# Fitting a Minibinder to a DJ-1/PfpI Domain

A protein surface that mixes greasy side chains, charges and exposed backbone poses an awkward problem. A binder has to cover the nonpolar parts while finding partners for the polar groups it takes away from water. The site here, on a DJ-1/PfpI domain-containing protein from Dinophyceae, spread that mixture across helices and loops.

Target sequence: MAEITVLVPVADDSEEIETACITDTLTRAGAKVVVASVMPNLQVKMSRGLKIVADCSIEDCAGKEWDAIVCPGGMPGAEHLRDSPALIELLKEQSKRSKVTAAMCASPAVVFSTHGLLPETATCYPNPKFKAMVPGWQEAQVVVDGHVITSQGPGTSLHFALKIVEKLFGKEKSEETAKAMLVDLH

The starting minibinder, 69 residues long: GNNEEKKKIKKMIRKARKKLQEIAIASYLVYEKLKKAGLLSKEDEEEFFEKMQDLADKNEFLKKLEKKL

Co-folded model of the target and the binder:
């Protein structure tokens, strides 16, 4: 049985609520989630103090195929993601294959917009500094445009992750996962 | 209307919106450098946010005009 694989890049000062919601929800749905550090060390200190140990470095992910690459926000975490050549190459290859790329909070602006990875419509954290970089900005919790999924902030993280589950596994799996997590999708 | 003229104008609007996006990205990178260097006053940061809001508003206005075509 083919395993659905998801790459979640992280950095120092990545957003811990967003990261945890992404990894937890996708794992519940049955994805193999790989957390990869873009920093020199596998241990990263997140934006509000949580320390985690990534599974591998982002360089270890080069040349592999992913069903989704999902970028959390957080500042300056998103800037570290933006500045990782290995991550950006993976995102550009993912986009060329029309496979899922997803970003939330600061990352749609700081990572995706900067590198020409945004579709016509998207969202991000509703601060003017980010919105100005996202010309198709939508006031919505989650925006899906083709293979690109974007969302706004920590409070939208579960809906974001469940939309990715829907894209990868279908609507029934997303609804089952949401129910198990006590998330109301209506 | 003239469908060919509308397509030409839409293309012009998309180019203008792309330029606005490019200005926003470049401005953010400067802001980032200044903030990390401790060179921004509270007033500087407030003004930066206002100018970025102006860019977003211009982009939204052009998007609204494009939808009329």
């Amino acid at each position: 049985m083919a395993e659905i694989t998801v790459l979640v890049p992280v950095a120092d000062d990545s957003e811990e609520i967003e990261t945890a919601c992404i990894t937890d929800t996708l794992t519940r749905a049955g994805a193999k989630v790989v957390v990869a550090s873009v920093m020199p060390n596998l241990q990263v200190k997140m934006s509000r103090g949580l320390k985690i140990v990534a599974d591998c470095s982002i360089e270890d992910c080069a040349g592999k195929e992913w069903d989704a690459i999902v970028c959390p926000g957080g500042m300056p975490g998103a800037e570290h993601l933006r500045d990782s050549p290995a991550l950006i190459e993976l995102l550009k290859e993912q986009s060329k294959r029309s496979k899922v790329t997803a970003a939330m909070c600061a990352s749609p602006a700081v990572v995706f917009s900067t590198h020409g990875l945004l579709p016509e419509t998207a969202t991000c954290y509703p601060n003017p500094k980010f919105k100005a970089m996202v010309p198709g900005w939508q006031e919505a919790q989650v925006v899906v445009d083709g293979h690109v999924i974007t969302s706004q902030g920590p409070g939208t993280s579960l809906h974001f992750a469940l939309k990715i589950v829907e894209k990868l596994f279908g609507k029934e799996k997303s609804e089952e996962t949401a129910k198990a997590m006590l998330v109301d999708l209506h | 209307g003239n469908n060919e003229e509308k397509k030409k104008i839409k293309k012009m609007i998309r180019k203008a919106r792309k330029k606005l996006q490019e200005i926003a990205i470049a401005s953010y990178l400067v802001y980032e450098k200044l903030k990390k260097a401790g060179l921004l006053s509270k007033e500087d940061e407030e003004e930066f946010f206002e100018k970025m809001q102006d860019l977003a508003d211009k982009n939204e206005f052009l998007k609204k005009l494009e939808k009329k075509l």

The binder's first helix lay across target T114 and M133 and reached the charged target residues E79 and R82. Its second helix ran along target P128, K129 and A132 toward a loop carrying P135.

All structures and effects described here were computed, and none was measured by experiment. Each mutant carried substitutions in the binder and was compared with the reference, the best design up to that point.

## Mutant 1: I25->V + M52->Q + K63->Q

On the first helix, binder I25 rested against target T114 and M133. On the second, M52 covered target P128, K129 and A132, while K63 only grazed target G136 and Q138. Introduced into the reference, these substitutions produced a predicted loss in binding.

V25 and Q52 kept the same neighbours, and Q63 made only glancing contact. A polar amide at position 52 may have suited the proline and alanine beneath it less well than methionine, though that change was not tested alone.

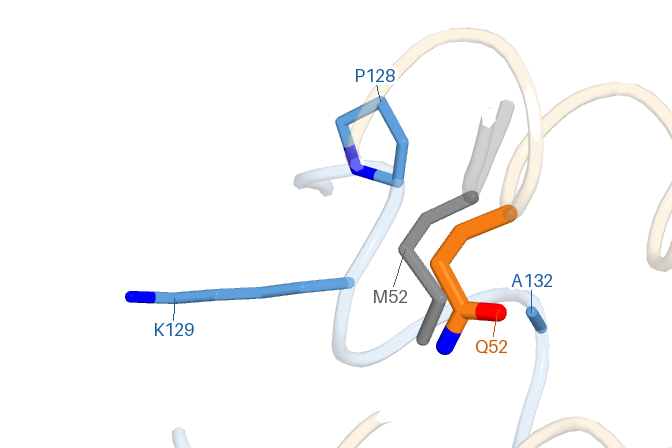
M52->Q beside target P128, K129 and A132, with the old side chain gray, the new one orange and the target's residues blue. Throughout, dashed lines are the polar contacts of just the one model drawn; the discussion ignores those that don't recur across predictions.

## Mutant 2: E32->S + Q53->R

Binder E32, on the first helix, formed a salt bridge with target R82 but sat near the like charges of target E79 and D83. Q53, on the second, touched target P128. This mutant was expected to bind less avidly than the reference.

S32 hydrogen-bonded to target E79, and R53 stayed on target P128. However, the bridge to R82 disappeared, as did one between binder K36 and target E79. Losing two ion pairs probably outweighed the relief from repulsion.

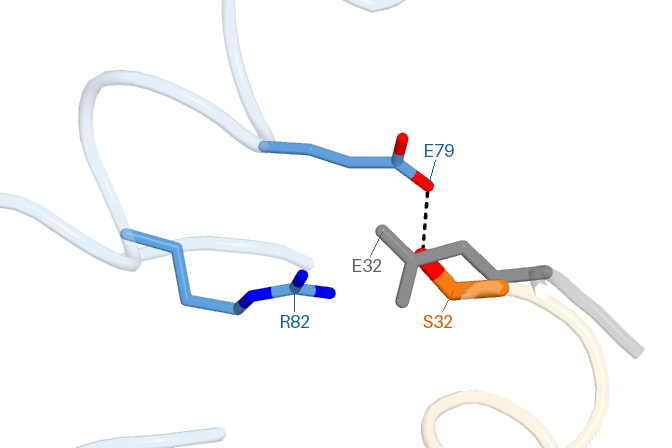
E32->S with target E79 and R82.

## Mutant 3: R17->K + I25->V + K63->Q

Binder R17, on the first helix, hydrogen-bonded to the backbone of target P135. I25 lay on target T114 and M133, and K63 hardly reached the target loop. The mutant complex was predicted to hold together more tightly, and this design became the reference.

K17 leaned on target P135, and V25 met target S113 as well as T114 and M133. Q63 settled against target G136, hydrogen-bonding to the W137 backbone and to Q138, while binder R14 gained a salt bridge with target E120. An amide can both donate and accept hydrogen bonds, which plausibly suited the loop. Yet V25 and Q63 had also appeared in mutant 1, so any benefit from them seemed to depend on the accompanying changes.

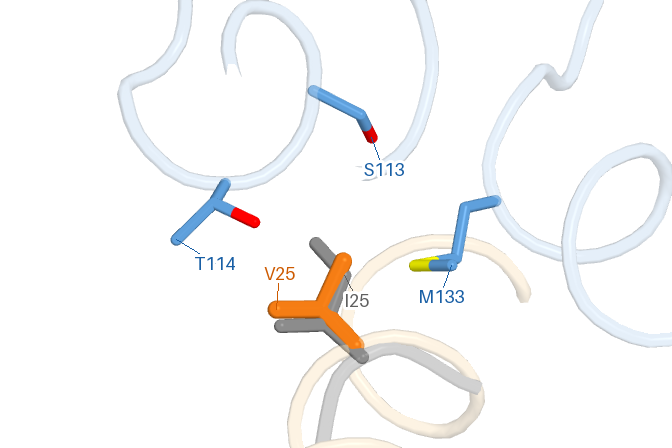
I25->V with target S113, T114 and M133.

## Mutant 4: R14->Q + Y28->W + E32->Q

Binder R14 and E32 paired with target E120 and R82, respectively. Between them on the first helix, Y28 touched target V110 and M133 and hydrogen-bonded to E79. The modelled interaction lost a great deal of strength against the reference.

Both glutamines traded salt bridges for hydrogen bonds, and binder K36 lost its bridge too. W28 contacted target K129 and M133 but let go of V110 and E79. Weaker charge pairing and a ring of the wrong shape could both have contributed.

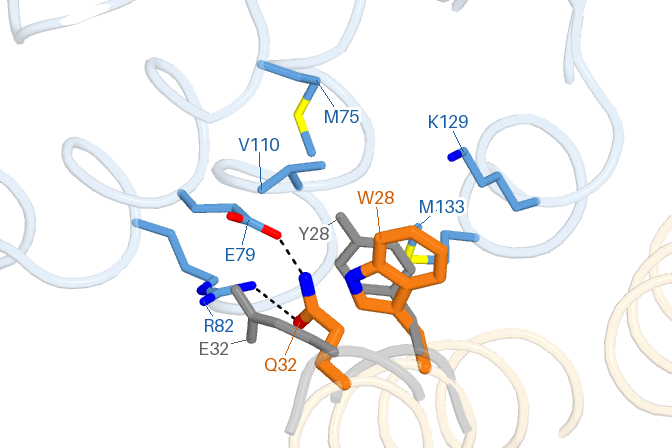
Y28->W + E32->Q with target E79, R82, V110, K129 and M133.

## Mutant 5: Y28->H + Q63->P

Binder Y28 linked target E79 to the nonpolar V110 and M133, while Q63 held the target loop from G136 to Q138. With these substitutions in place, the prediction was much looser binding.

H28 lay against target K129 and M133 without bonding to E79, and P63 found no lasting partner. Proline lacks glutamine's amide and tends to disturb helices, so the binder was probably weakened at two separate places.

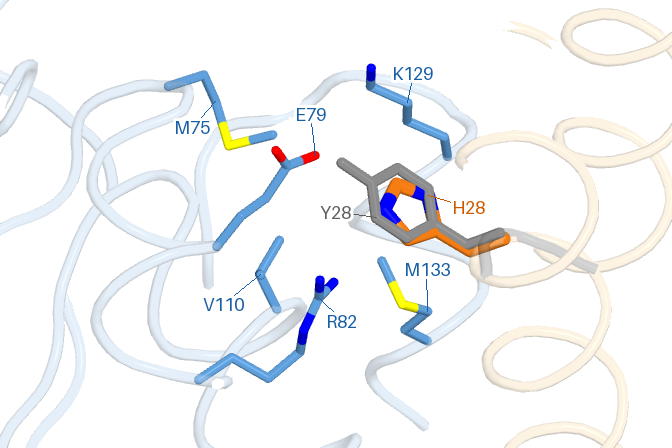
Y28->H with target E79, V110, K129 and M133.

## Mutant 6: R14->K + L55->G

Binder R14 bridged to target E120, whereas L55, on the second helix, merely brushed target A132. As computed, the pair was a non-event for binding, and the reference stayed.

K14 had only faint contact with target E120, G55 remained marginal, and binder A56 came away from target A132. These contacts apparently contributed little in this setting.

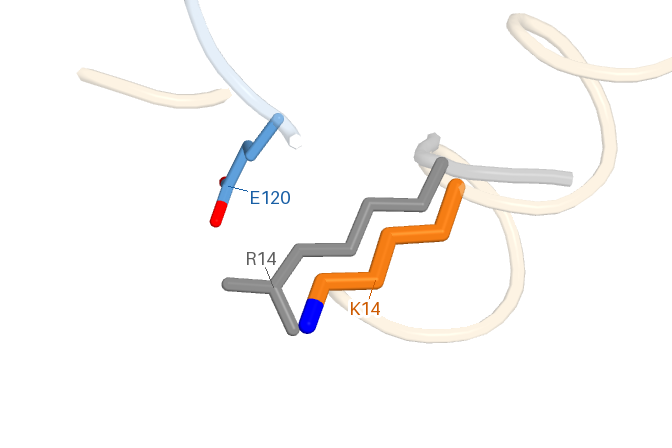
R14->K with target E120.

## Mutant 7: R14->K + L29->V + Q53->N

Binder R14 paired with target E120, L29 on the first helix leaned on target R82, and Q53 met target P128. Placed in the reference, the three substitutions lowered predicted binding.

This time K14 kept the salt bridge, and N53 still touched target P128, but V29 made no stable contact. The shorter, branched valine may have cost some packing or helix stability, although its share of the loss could not be separated out.

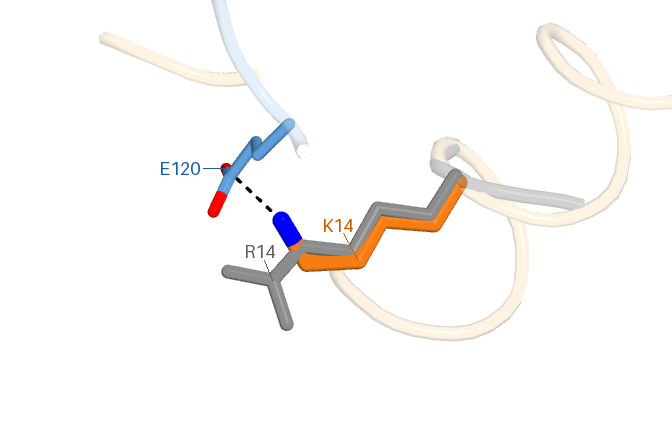
R14->K beside target E120.

## Mutant 8: L29->M + E32->Q + Q63->H

Binder L29 and E32 both engaged target R82, with E32 also against target E79. Q63 hydrogen-bonded to target W137 and Q138. The resulting binder was expected to hold the target less avidly than the reference.

M29 stayed on target R82, and Q32 hydrogen-bonded to target E79 and R82 in place of the salt bridge. H63 kept the bond to target Q138 but not the one to the W137 backbone. Binder Y28 gained contact with target F130 and lost its bond to E79. Several small polar losses may have added up.

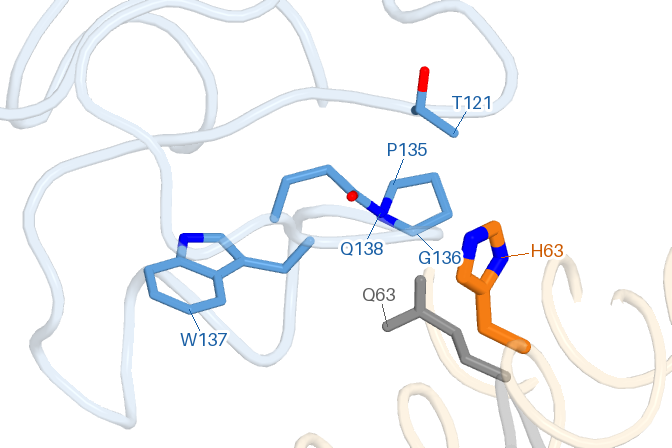
Q63->H with target P135, G136, W137 and Q138.

## Mutant 9: K17->Q + N59->D

Binder K17 and N59 touched target P135 from different helices, and N59 also hydrogen-bonded to the backbone of target A132. This complex was predicted to be tighter than the reference, so both substitutions were carried forward.

Q17 only skimmed the loop. D59 stayed on target P135 and now bonded to the backbone of G136, a natural pairing because carboxylates readily accept hydrogen bonds from backbone NH groups. Binder Y28 gained target F130, and binder E66 was no longer close to the like charge of target E120. Any of these shifts might have helped, and neither substitution could be credited alone.

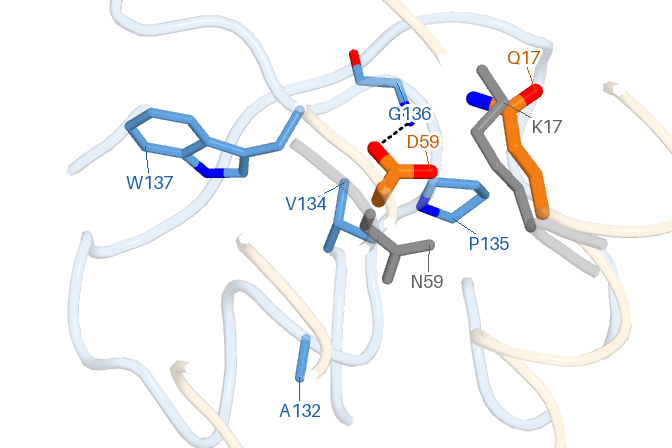
K17->Q + N59->D with target A132, P135 and G136.

## Mutant 10: V25->A + D59->T

Binder V25 nestled among target S113, T114 and M133, while D59 held target P135 and G136. The computed interaction fell far below the strength of the reference.

The mutant could not be placed reliably on the target, leaving no contacts to interpret. On chemical grounds, alanine may have left a gap, and threonine may have been a poor stand-in for the carboxylate.

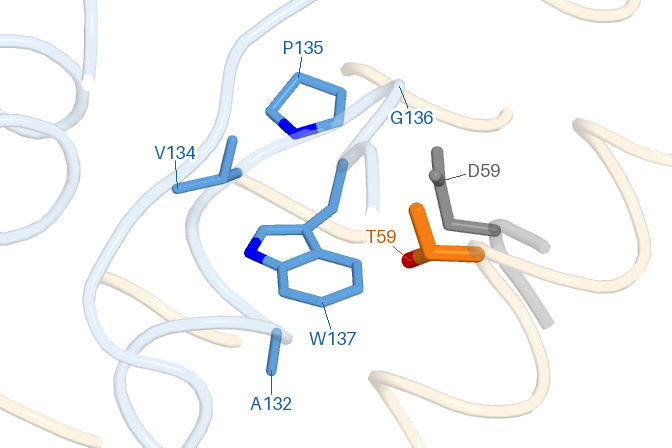
D59->T with target A132, P135 and G136.

## Mutant 11: V25->A + E32->V

Binder V25 sat against target S113, T114 and M133, and E32 bridged to target R82 beside E79. Introducing the pair gave far looser predicted binding.

Again the binding arrangement was uncertain. Two large losses involving A25 suggested that this position needed more than a methyl group. Each had a second substitution, however, and valine at position 32 could not have formed a salt bridge.

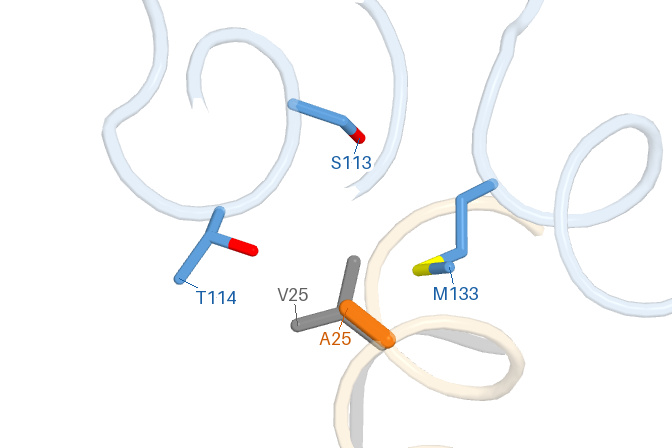
V25->A, laid onto the reference's pose, with target S113, T114 and M133.

## Mutant 12: L20->P + F49->D + L55->F

Binder L20, on the first helix, and L55, on the second, scarcely reached target A132. F49, also on the second, lay against target K129. By the prediction, this set was a heavy loss for binding.

P20 had no persistent contact, D49 only grazed target P128, and F55 settled on target A132. Binder E32 also stopped packing against target E79. Proline may have distorted the first helix, while aspartate removed an aromatic cover from the lysine's hydrocarbon stem.

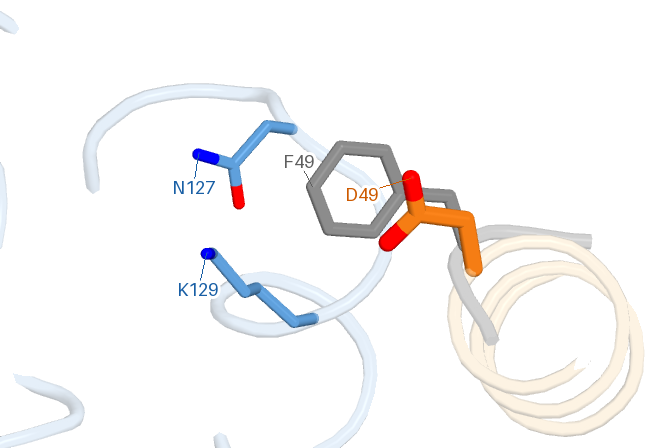
F49->D with target N127 and K129.

## Mutant 13: E32->W + D59->T

Binder E32 paired with target R82, and D59 bonded to the backbone of target G136. Built into the reference, these substitutions produced a large drop in predicted binding.

W32 rested on target P76 and E79, and T59 on target P135, but both of the old polar links were gone. So was the bridge from binder K36 to target E79. The added packing apparently could not replace those interactions.

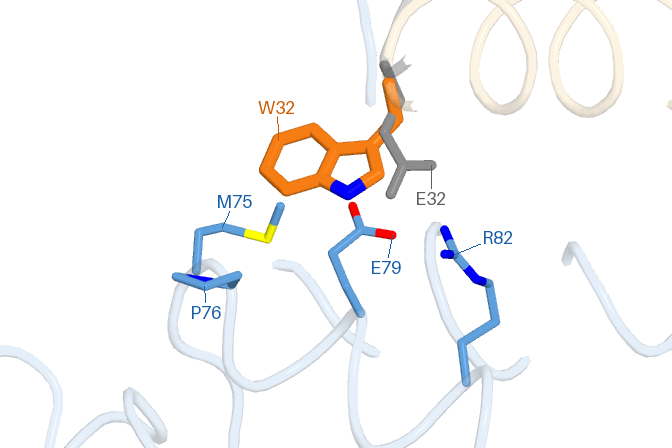
E32->W with target M75, P76, E79 and R82.

## Mutant 14: K10->R + Q17->E + Y28->F

On the binder's first helix, K10 just brushed target E120, and Q17 skimmed target P135 and G136. Y28 touched target V110, K129, F130 and M133 and bonded to E79. This binder was expected to bind far less avidly than the reference.

No dependable model of the complex emerged. Phenylalanine lacks the hydroxyl that reached target E79, making it a plausible cause, but the new negative charge at binder position 17 could also have mattered.

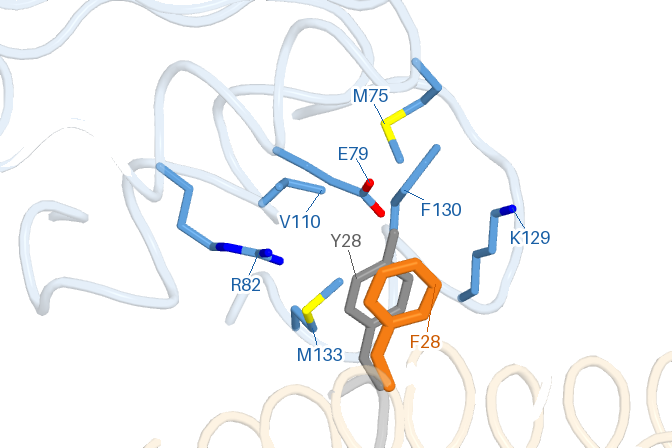
Y28->F, laid onto the reference's pose, with target E79, V110, K129, F130 and M133.

## Mutant 15: Y28->K + Q53->Y

Binder Y28 occupied the patch between target E79 and M133, and Q53 rested on target P128. The complex was predicted to be much less tight than the reference.

Its geometry was too uncertain to assign contacts. Lysine could in principle pair with target E79, but a flexible charged chain probably could not replace a ring against target V110 and F130. The effect of Y53 remained unknown.

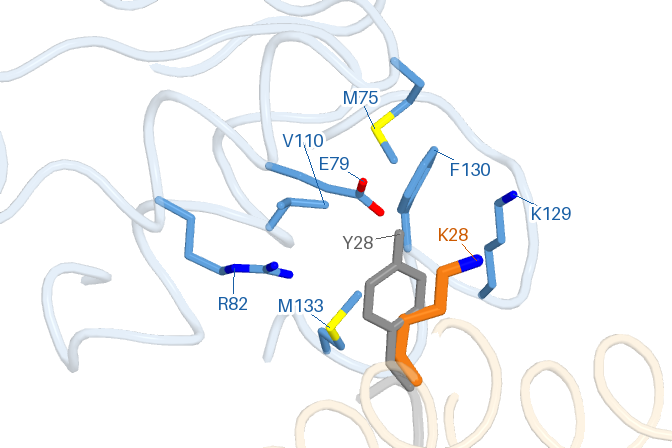
Y28->K, laid onto the reference's pose, with target E79, V110, F130 and M133.

## Mutant 16: Y28->R + F49->R

Binder Y28 and F49 both touched target K129, with Y28 also reaching target E79, V110, F130 and M133. The modelled interaction weakened sharply against the reference.

There was again no trustworthy placement to inspect. Putting two positive charges near target K129 may have added repulsion while removing aromatic packing.

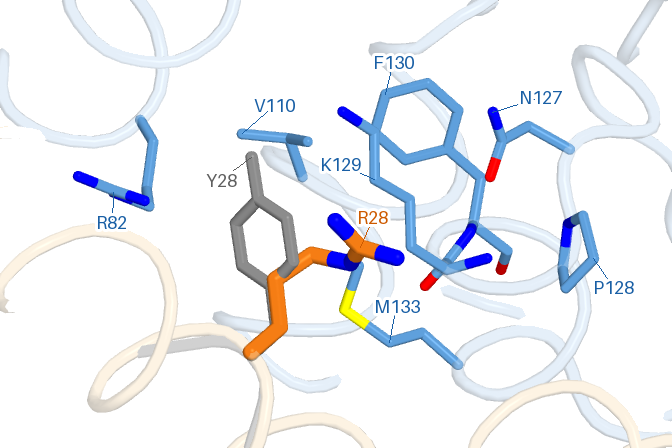
Y28->R, laid onto the reference's pose, with target V110, K129, F130 and M133.

## What this target wanted

The best design was mutant 9, predicted to bind better than the start and with a confidently modelled interface. Its net changes were R17->Q + I25->V + N59->D + K63->Q.

Final sequence: GNNEEKKKIKKMIRKAQKKLQEIAVASYLVYEKLKKAGLLSKEDEEEFFEKMQDLADKDEFLQKLEKKL

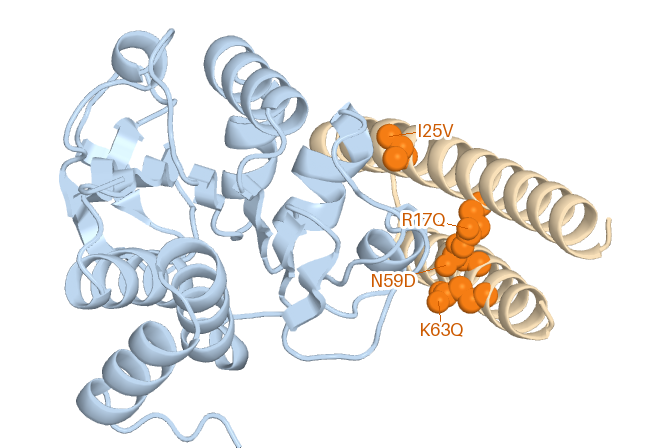
The whole final complex, with the target pale blue, the binder pale orange and side chains that differ from the start as orange spheres.

On the binder's first helix, the predictions favored tyrosine at 28, with its ring against target V110, K129, F130 and M133 and its hydroxyl toward E79. Every mutant that replaced it fared far worse, though each carried other substitutions. Beside it, a small A24 and a medium-sized nonpolar V25 covered target M133, while Q21 bonded to target S113. Charge pairs flanked this core: binder E32 with target R82, binder K36 with target E79, and the apparently more forgiving binder R14 with target E120.

On the second helix, the favored design kept nonpolar F49 and M52 over the target's P128, K129 and A132 surface. It met the target loop from G136 to Q138 with hydrogen-bonding groups, a carboxylate at 59 and an amide at 63.

The predictions disfavored combinations that removed the charge at binder position 32, shrank 25 to alanine, put threonine at 59, made 49 or 52 polar, or introduced proline into either helix.